# An antibody Fv against the Toprim domain of the phage P4 primase

The target is the Toprim domain of the putative P4-specific DNA primase from Enterobacteria phage P4.

Target sequence: KRLWIAEGYATALTVHHLTGETVMVALSSVNLLSLASLARQKHPACQIVLAADRDLSGDGQKKAAAAADACEGVVALPPVFGDWNDAFT

The site spans strands, helices and loops. It offers nonpolar surface at target W4, V74, V75, L77 and W84, backbone hydrogen-bonding groups at G73 and V75, and charges at R54 and D69.

Starting Fv: VH: QLQLQESGPGLVKPSETLTLTCTVSGGSIDFNNYAWVWIRQPPGKGLEWIGHIDLILIINYNPSLKSRVTVSVDTSKNQFSLKLNSVAATDTALYYCARGIISGLSIAFEIWGQGTLVTVSS VL: QSALTQPASVSGSPGQSITISCTGTSSDIGGYNYVSWYQQHPGKAPELMIYKVSKRPSGVSDRFSGSKSGNTASLTISGLQAEDEADYYCSSSAYGGTVVFGGGTKLTVL

Folding the sequences together gives this model.
């Protein structure tokens, strides 16, 4: 079983459209780590996936990586620079 | 025990397309924290990541090869493949397939095939 | 621009400890904790020795350890043995979601 976490609502909708799977929304990068930790606490056996943007700065990736490390999860990036909506719409 | 085996031509002419297949046995291709990876090594030289497929069939390529590379998977045959267009002598290498374990943004190449040598020569 | 720098060769005597360095940038080694190390004996496929900077897969001797400081990761092999003679490659996740390797280091056991 798999559970997705996205920072923003547009990314969450895109991931849900692609997968049909549950996506939690942090609504900001500062909430991402705490939401990931809570998700692992509530779902000890799920695969947890952080849907992060592929930023030129690298800041989004770093925050998602920290959240993934806190919840023993993985990070998924879109195949191009930008957000998931840019890559798949 | 999962095993990977590369197959394909040993010799390809310049400007043609190289196609390699990795057959997975002793287990199945899945994406539960796994990526399915192509890596190459020119004779006497170092390792170069070519690309991989992970998660929901997300494909990532080495930027230096991206314009010429396609990676694909056929789960019904338990195989994944590499296509490299417009080959040149510099594409001569030992080509490996591998299973990667994903943790965070990390991908570690856990299980490797034996490698198959491809020579680009006229 | 995204290649990791390793020394071409290092050497040591049996029983010694040696360290192999792997230097990148703030966009890869400095920015992430996603360094892996691979051992490759002649004619063989590489084998994963260390991942996520310092973690060992099951079956890898605790003589192998990894660390990083700033933009440089290190593989340390303690109690050097003849079978440790091999080529060693580091790798890291890089800025933009790619994977980069170092150029490789030949370890000679004297």
């Amino acid at each position: 079983k798999r559970l997705w976490i996205a920072e923003g609502y547009a990314t969450a909708l895109t991931v849900h459209h692609l997968t049909g799977e549950t996506v939690m929304v942090a609504l900001s990068s500062v909430n991402l780590l705490s939401l990931a930790s809570l998700a692992r606490q509530k779902h000890p056996a799920c695969q947890i996936v952080l849907a992060a943007d592929r930023d030129l700065s690298g800041d989004g990736q770093k925050k998602a990586a920290a959240a993934a490390d806190a919840c023993e999860g993985v990070v998924a990036l879109p195949p191009v620079f930008g957000d998931w909506n840019d890559a798949f719409t | 025990q999962l095993q990977l085996q590369e197959s394909g031509p040993g010799l390809v002419k310049p400007s043609e397309t190289l196609t390699l297949t990795c057959t997975v046995s002793g287990g199945s291709i899945d994406f539960n924290n796994y990526a399915w990876v192509w890596i190459r090594q020119p004779p006497g030289k170092g390792l170069e990541w070519i690309g991989h497929i992970d998660l929901i069939l997300i494909i990532n390529y080495n930027p230096s090869l991206k314009s010429r590379v396609t990676v694909s998977v056929d789960t019904s045959k338990n195989q994944f493949s590499l296509k490299l267009n417009s080959v040149a002598a510099t594409d001569t290498a030992l080509y490996y397939c591998a299973r990667g374990i994903i943790s965070g943004l990390s991908i570690a190449f856990e299980i490797w095939g034996q490698g198959t040598l491809v020579t680009v020569s006229s | 621009q995204s290649a990791l720098t390793q020394p071409a060769s290092v050497s040591g005597s049996p029983g010694q400890s040696i360290t192999i360095s792997c230097t990148g940038t703030s966009s890869d080694i400095g920015g992430y904790n996603y360094v892996s190390w691979y051992q490759q004996h002649p004619g063989k496929a590489p084998e994963l020795m260390i991942y996520k900077v310092s973690k060992r897969p099951s079956g890898v001797s605790d003589r192998f350890s990894g660390s990083k400081s700033g933009n440089t990761a290190s593989l340390t092999i303690s109690g050097l043995q003849a079978e440790d003679e091999a080529d060693y490659y580091c790798s890291s996740s890089a800025y933009g979601g790619t994977v980069v390797f170092g150029g490789g280091t030949k370890l000679t056991v004297l």

HC and LC denote the binder's heavy and light chains, each numbered sequentially. At the start, CDR-H2 lies against the two target tryptophans, HC G104 in CDR-H3 pairs its backbone with that of target G73 and V75, and LC K52 forms a salt bridge with target D69. All structures and shifts in binding here come from computation, not experiment. Each step modifies the template, meaning the best design so far.

## Step 1: HC I102L

HC I102, in CDR-H3, rests against target V74. With leucine there, computed binding goes up, and the change enters the template. The leucine only grazes V74, so the contacts do not explain the gain.

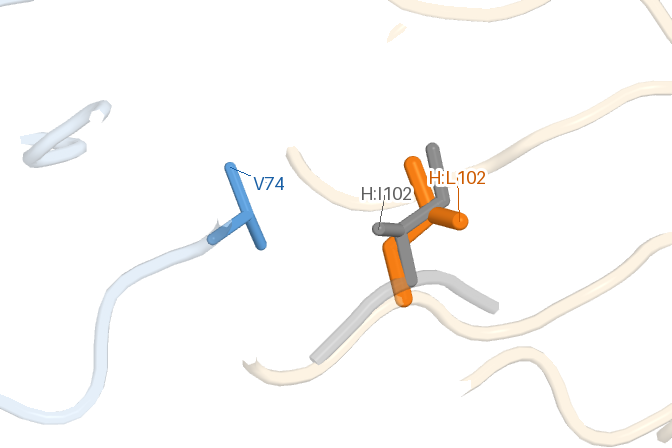
HC I102L beside target V74, with the old side chain gray, the new one orange and target residues blue. Dashes in these pictures mark polar contacts in a single prediction; the text goes by what most predictions agree on, which may be fewer bonds.

## Step 2: HC N33R

HC N33, in CDR-H1, hydrogen-bonds to target Q47. Arginine makes the modelled interaction weaker, so asparagine stays. The longer side chain trades Q47 for the backbone of target E72 and brings its positive charge near target R40. Repulsion and the lost bond probably outweigh the new one.

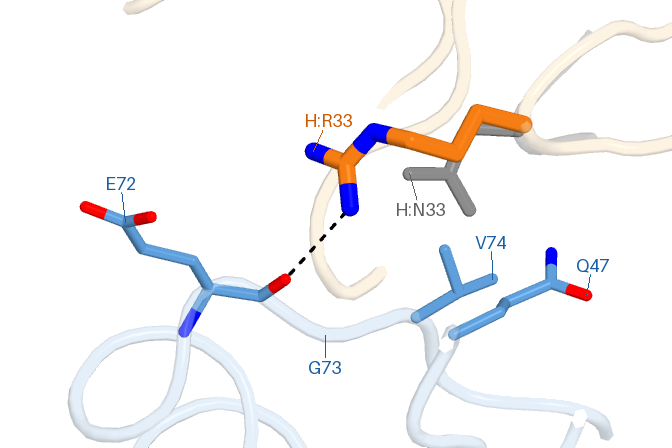
HC N33R with target Q47, E72, G73 and V74.

## Step 3: HC L105Y

HC L105, in CDR-H3, nestles among target Q61, A65, V75 and L77. The tyrosine variant comes out far behind in the prediction and is dropped. Its ring touches the same residues, and it even adds a hydrogen bond to the Q61 backbone. The contacts alone do not explain the loss, but the recess may be too tight to hold tyrosine without strain.

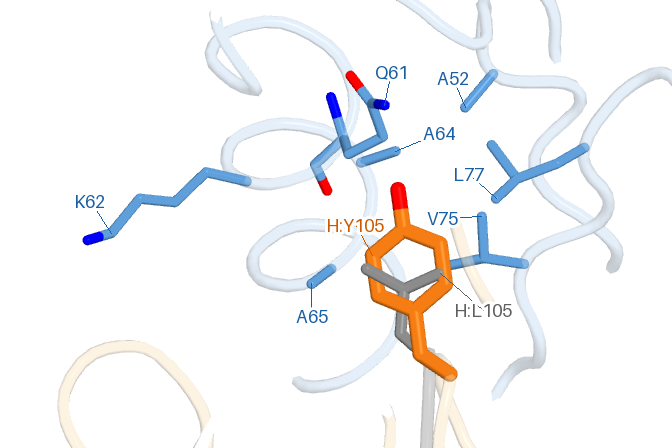
HC L105Y among target Q61, A65, V75, L77 and their neighbours.

## Step 4: LC G96T

LC G96, in CDR-L3, hydrogen-bonds to target R54 through its backbone. With threonine the modelled interface improves, and this becomes the template. The bond persists, the new side chain reaches target F81, and the backbone of LC Y95 gains a hydrogen bond to target Q61. Replacing a flexible glycine may steady the loop as well as add surface.

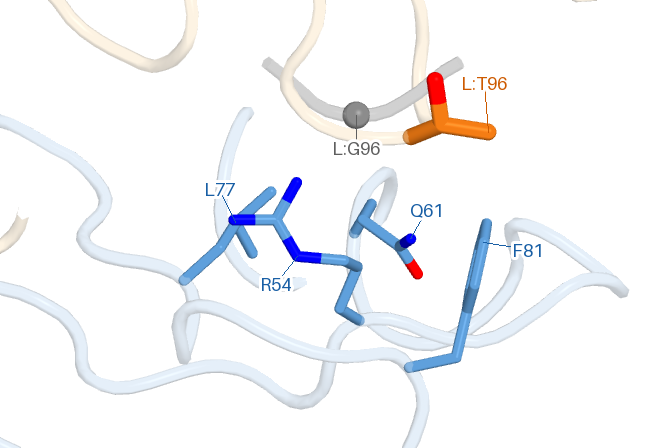
LC G96T with target R54, Q61, L77 and F81.

## Step 5: HC N32T

HC N32, in CDR-H1, only brushes target Q47. Computed binding goes down with threonine, and the template is unchanged. Threonine actually engages Q47 more closely, lying against it and adding a backbone hydrogen bond, so the contacts leave this result unexplained.

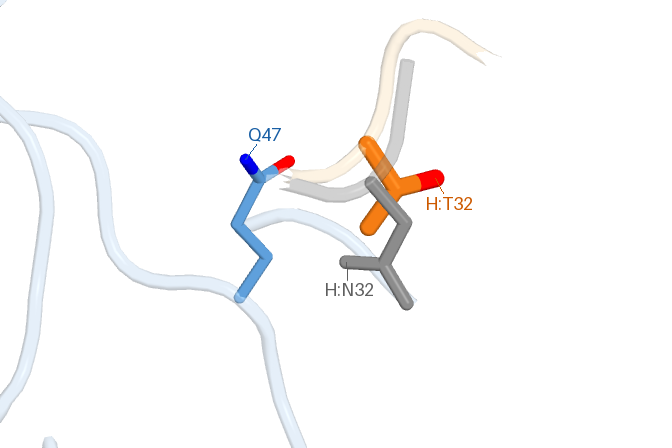
HC N32T next to target Q47.

## Step 6: HC I58L

HC I58, in CDR-H2, leans on target W84. Leucine comes out about level in the prediction, so isoleucine remains. The W84 contact survives, while LC Y95 gains target Q61 and LC Y32 loses target K62. Either isomer seems able to cover the tryptophan.

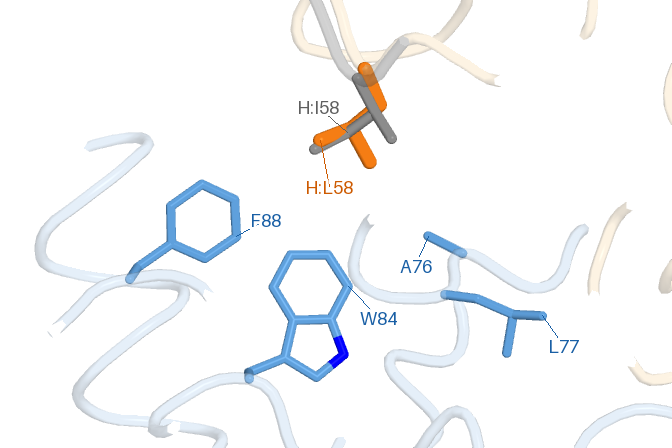
HC I58L with target A76, L77, W84 and F88.

## Step 7: LC Y34N

LC Y34, in CDR-L1, sits against target A65 on a helix. Computed binding hardly moves with asparagine, and the change is not kept. The smaller residue makes no lasting contact with the target, which suggests that the ring contributes little.

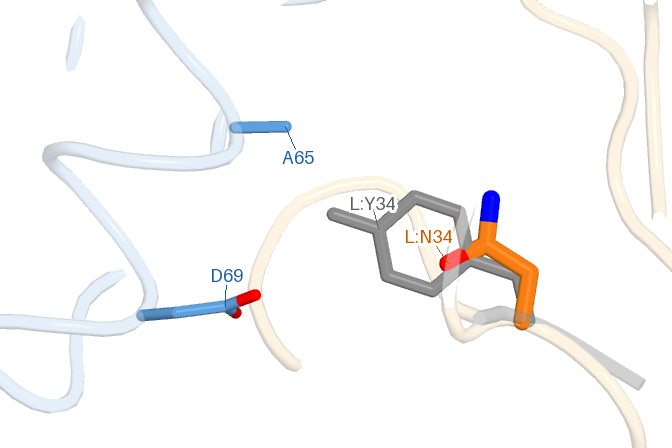
LC Y34N near target A65 and D69.

## Step 8: HC D54F/I56L/N60E

These changes all fall in CDR-H2, where HC D54 has no stable target contact, HC I56 touches target W4 and T19, and HC N60 hydrogen-bonds to target R54. The modelled interaction is about as strong as before, and the template stands.

HC F54 meets target A76 and HC E60 forms a salt bridge with target R54, but HC L56 comes away from the surface. HC L55 shifts from target V49 and A76 to R2 and W4. Gains and losses may cancel, though the individual effects cannot be separated.

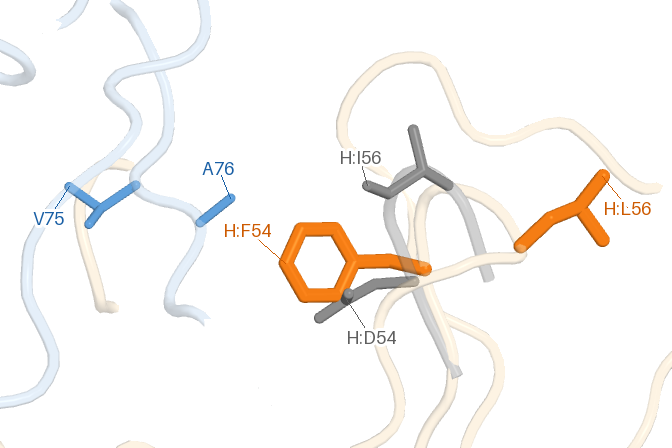
HC I56L and D54F near target V75 and A76, with the old binder laid onto the new pose.

## Step 9: HC I56L/I59T/N60E

Again HC I56 starts on target W4 and T19, and HC N60 on target R54, while HC I59 just skims target P79. This combination is more likely to bind, by the model, and all three changes join the template.

HC L56 now spans target W4, T19 and W84, HC E60 pairs with target R54, and HC T59 has no persistent contact. Nearby, HC L55 trades target A76 for R2 and W4, and HC I58 gains P79, although LC T96 loses F81. Fuller coverage of the tryptophans plausibly helps, but no single change earns the credit. I56L and N60E also appear in step 8, so their neighbours seem to matter.

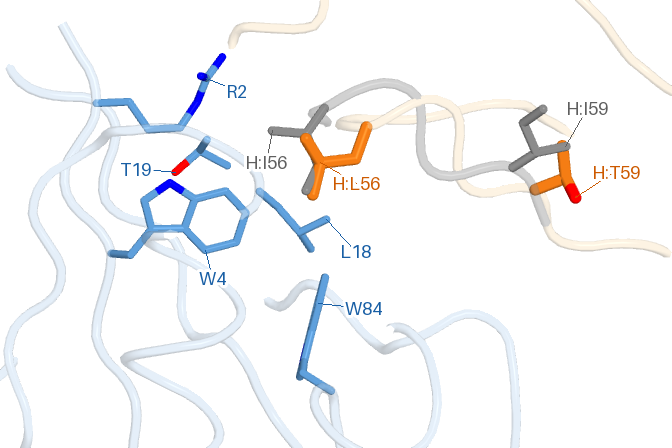
HC I56L and I59T with target R2, W4, L18, T19 and W84.

## Step 10: HC L105K

HC L105 still occupies the recess between target Q61, A65, V75 and L77. With lysine the modelled interface deteriorates sharply, so leucine stays. Lysine holds only V75, HC L102 loses target V74, and the backbone of HC F31 loses its bond to target Q47. Burying a charge here is probably costly, and together with the tyrosine result this points to a need for a nonpolar side chain of moderate size.

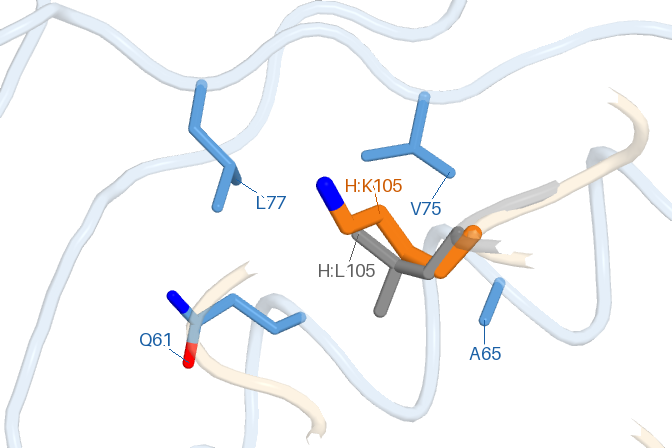
HC L105K among target Q61, A65, V75 and L77.

## Step 11: HC L55F

HC L55, in CDR-H2, lies across the target strand residues R2, W4 and V49. Phenylalanine comes out behind in the prediction and is discarded. The ring keeps R2 and V49 but leaves W4 for target Q47 and V74, while HC L56 loses target T19 and W84. The extra bulk appears to unseat the loop, despite new contacts elsewhere.

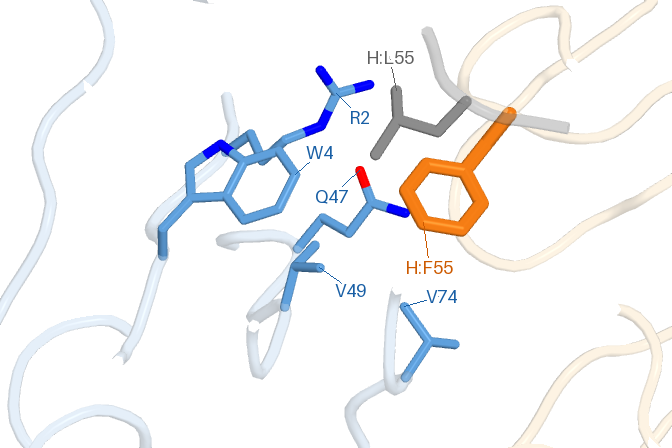
HC L55F with target R2, W4, Q47, V49 and V74.

## Step 12: HC L56V

HC L56 bridges target W4, T19 and W84. Shortening it to valine weakens the modelled interaction, and the template keeps leucine. Valine touches W4 and T19 but misses W84. HC L55 also loses target W4, and HC I58 loses target P79 and W84, so leucine's reach may help seat the whole stretch.

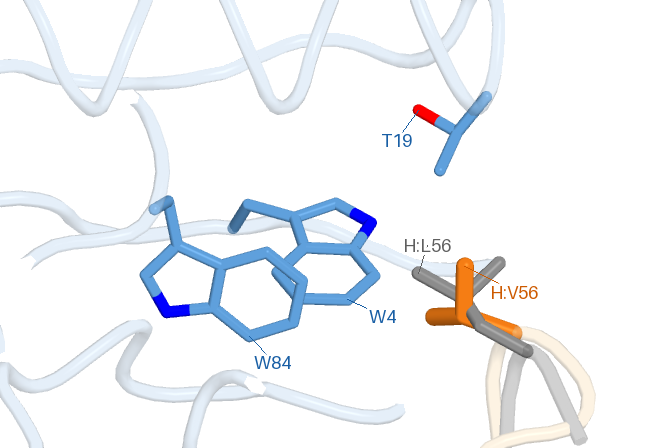
HC L56V with target W4, T19 and W84.

## Step 13: HC L56P

The same leucine, against target W4, T19 and W84, now becomes proline. By the model this variant is less likely to bind, and it is set aside. Proline makes no sustained target contact, and although new contacts form elsewhere, HC L55, I58 and L105 lose target V49, P79 and A65, respectively. Its short reach and constrained backbone probably both count against it.

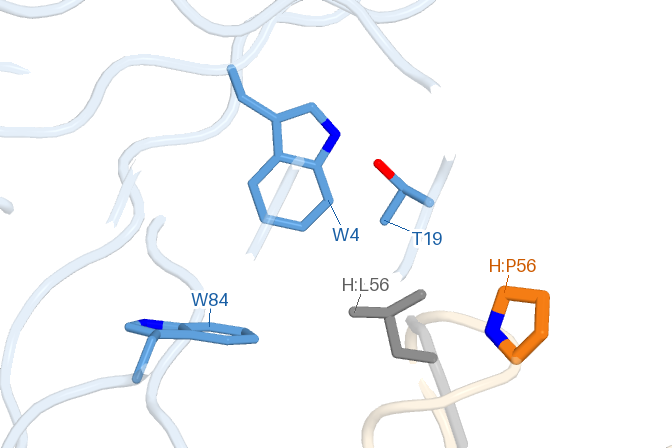
HC L56P with target W4, T19 and W84.

## Step 14: LC T96M

LC T96 holds target R54 through a backbone hydrogen bond. Methionine leaves computed binding essentially unchanged and is not adopted. It keeps the bond and lies along target R54 and F81, while LC Y95 loses side-chain packing with target L56 and Q61. The added surface may simply offset what its neighbour gives up.

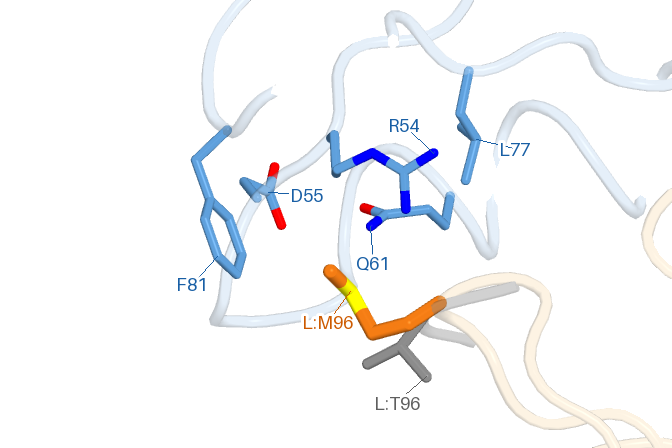
LC T96M with target R54, D55, Q61, L77 and F81.

## Step 15: HC E60D

HC E60 forms a salt bridge with target R54. Aspartate roughly ties with it in the prediction, so glutamate stays. The shorter acid makes the same bridge, with a few packing contacts shifting elsewhere, which suggests that either length will serve.

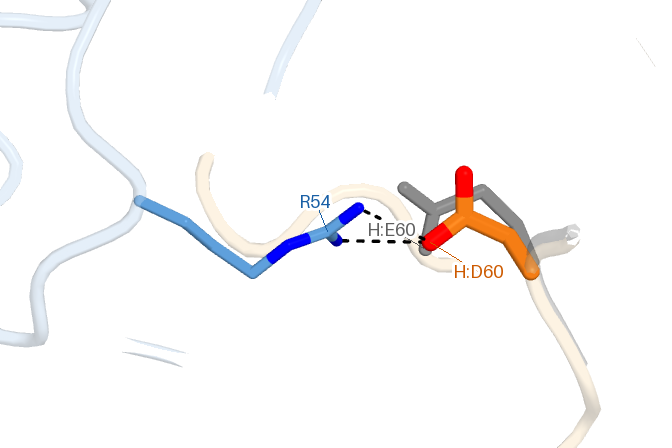
HC E60D facing target R54.

## The final design and what the target wants

The best design is the template from step 9, carrying HC I56L/I59T/N60E/I102L and LC G96T. It comes out far ahead of the start in the prediction, and its interface is modelled with confidence.

Final Fv: VH: QLQLQESGPGLVKPSETLTLTCTVSGGSIDFNNYAWVWIRQPPGKGLEWIGHIDLLLITEYNPSLKSRVTVSVDTSKNQFSLKLNSVAATDTALYYCARGILSGLSIAFEIWGQGTLVTVSS VL: QSALTQPASVSGSPGQSITISCTGTSSDIGGYNYVSWYQQHPGKAPELMIYKVSKRPSGVSDRFSGSKSGNTASLTISGLQAEDEADYYCSSSAYTGTVVFGGGTKLTVL

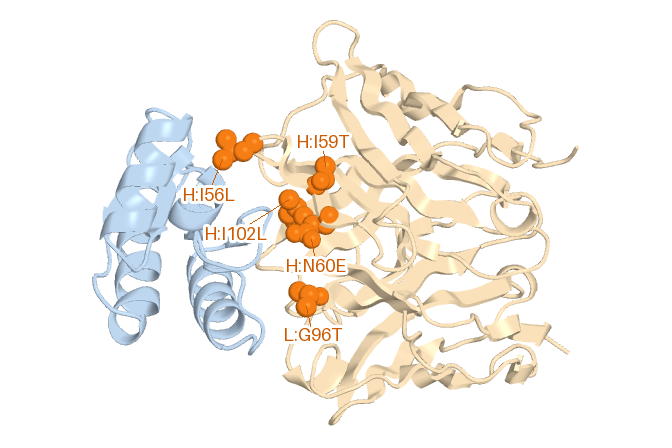
The final complex, with the target pale blue, the binder pale orange and side chains that differ from the start as orange spheres.

The predictions favor an interface built on well-fitted aliphatic side chains. Leucine is preferred at HC 105, in the recess by target V75 and L77, and at HC 55 and 56, which together cover target W4, T19, V49 and W84. At HC 58, either isoleucine or leucine suits target W84.

Around this core, the favored designs have asparagine at HC 33 for target Q47, an acid of either length at HC 60 for target R54, leucine at HC 102, and threonine or methionine at LC 96. They retain the HC G104 backbone pairing, the LC K52 salt bridge and LC Y95 against the target loop, though no step changes those residues. The ring at LC 34 appears dispensable.

The predictions argue most strongly against a large ring or a positive charge at HC 105. They also disfavor phenylalanine at HC 55, valine or proline at HC 56, threonine at HC 32, and an arginine at HC 33 that approaches target R40.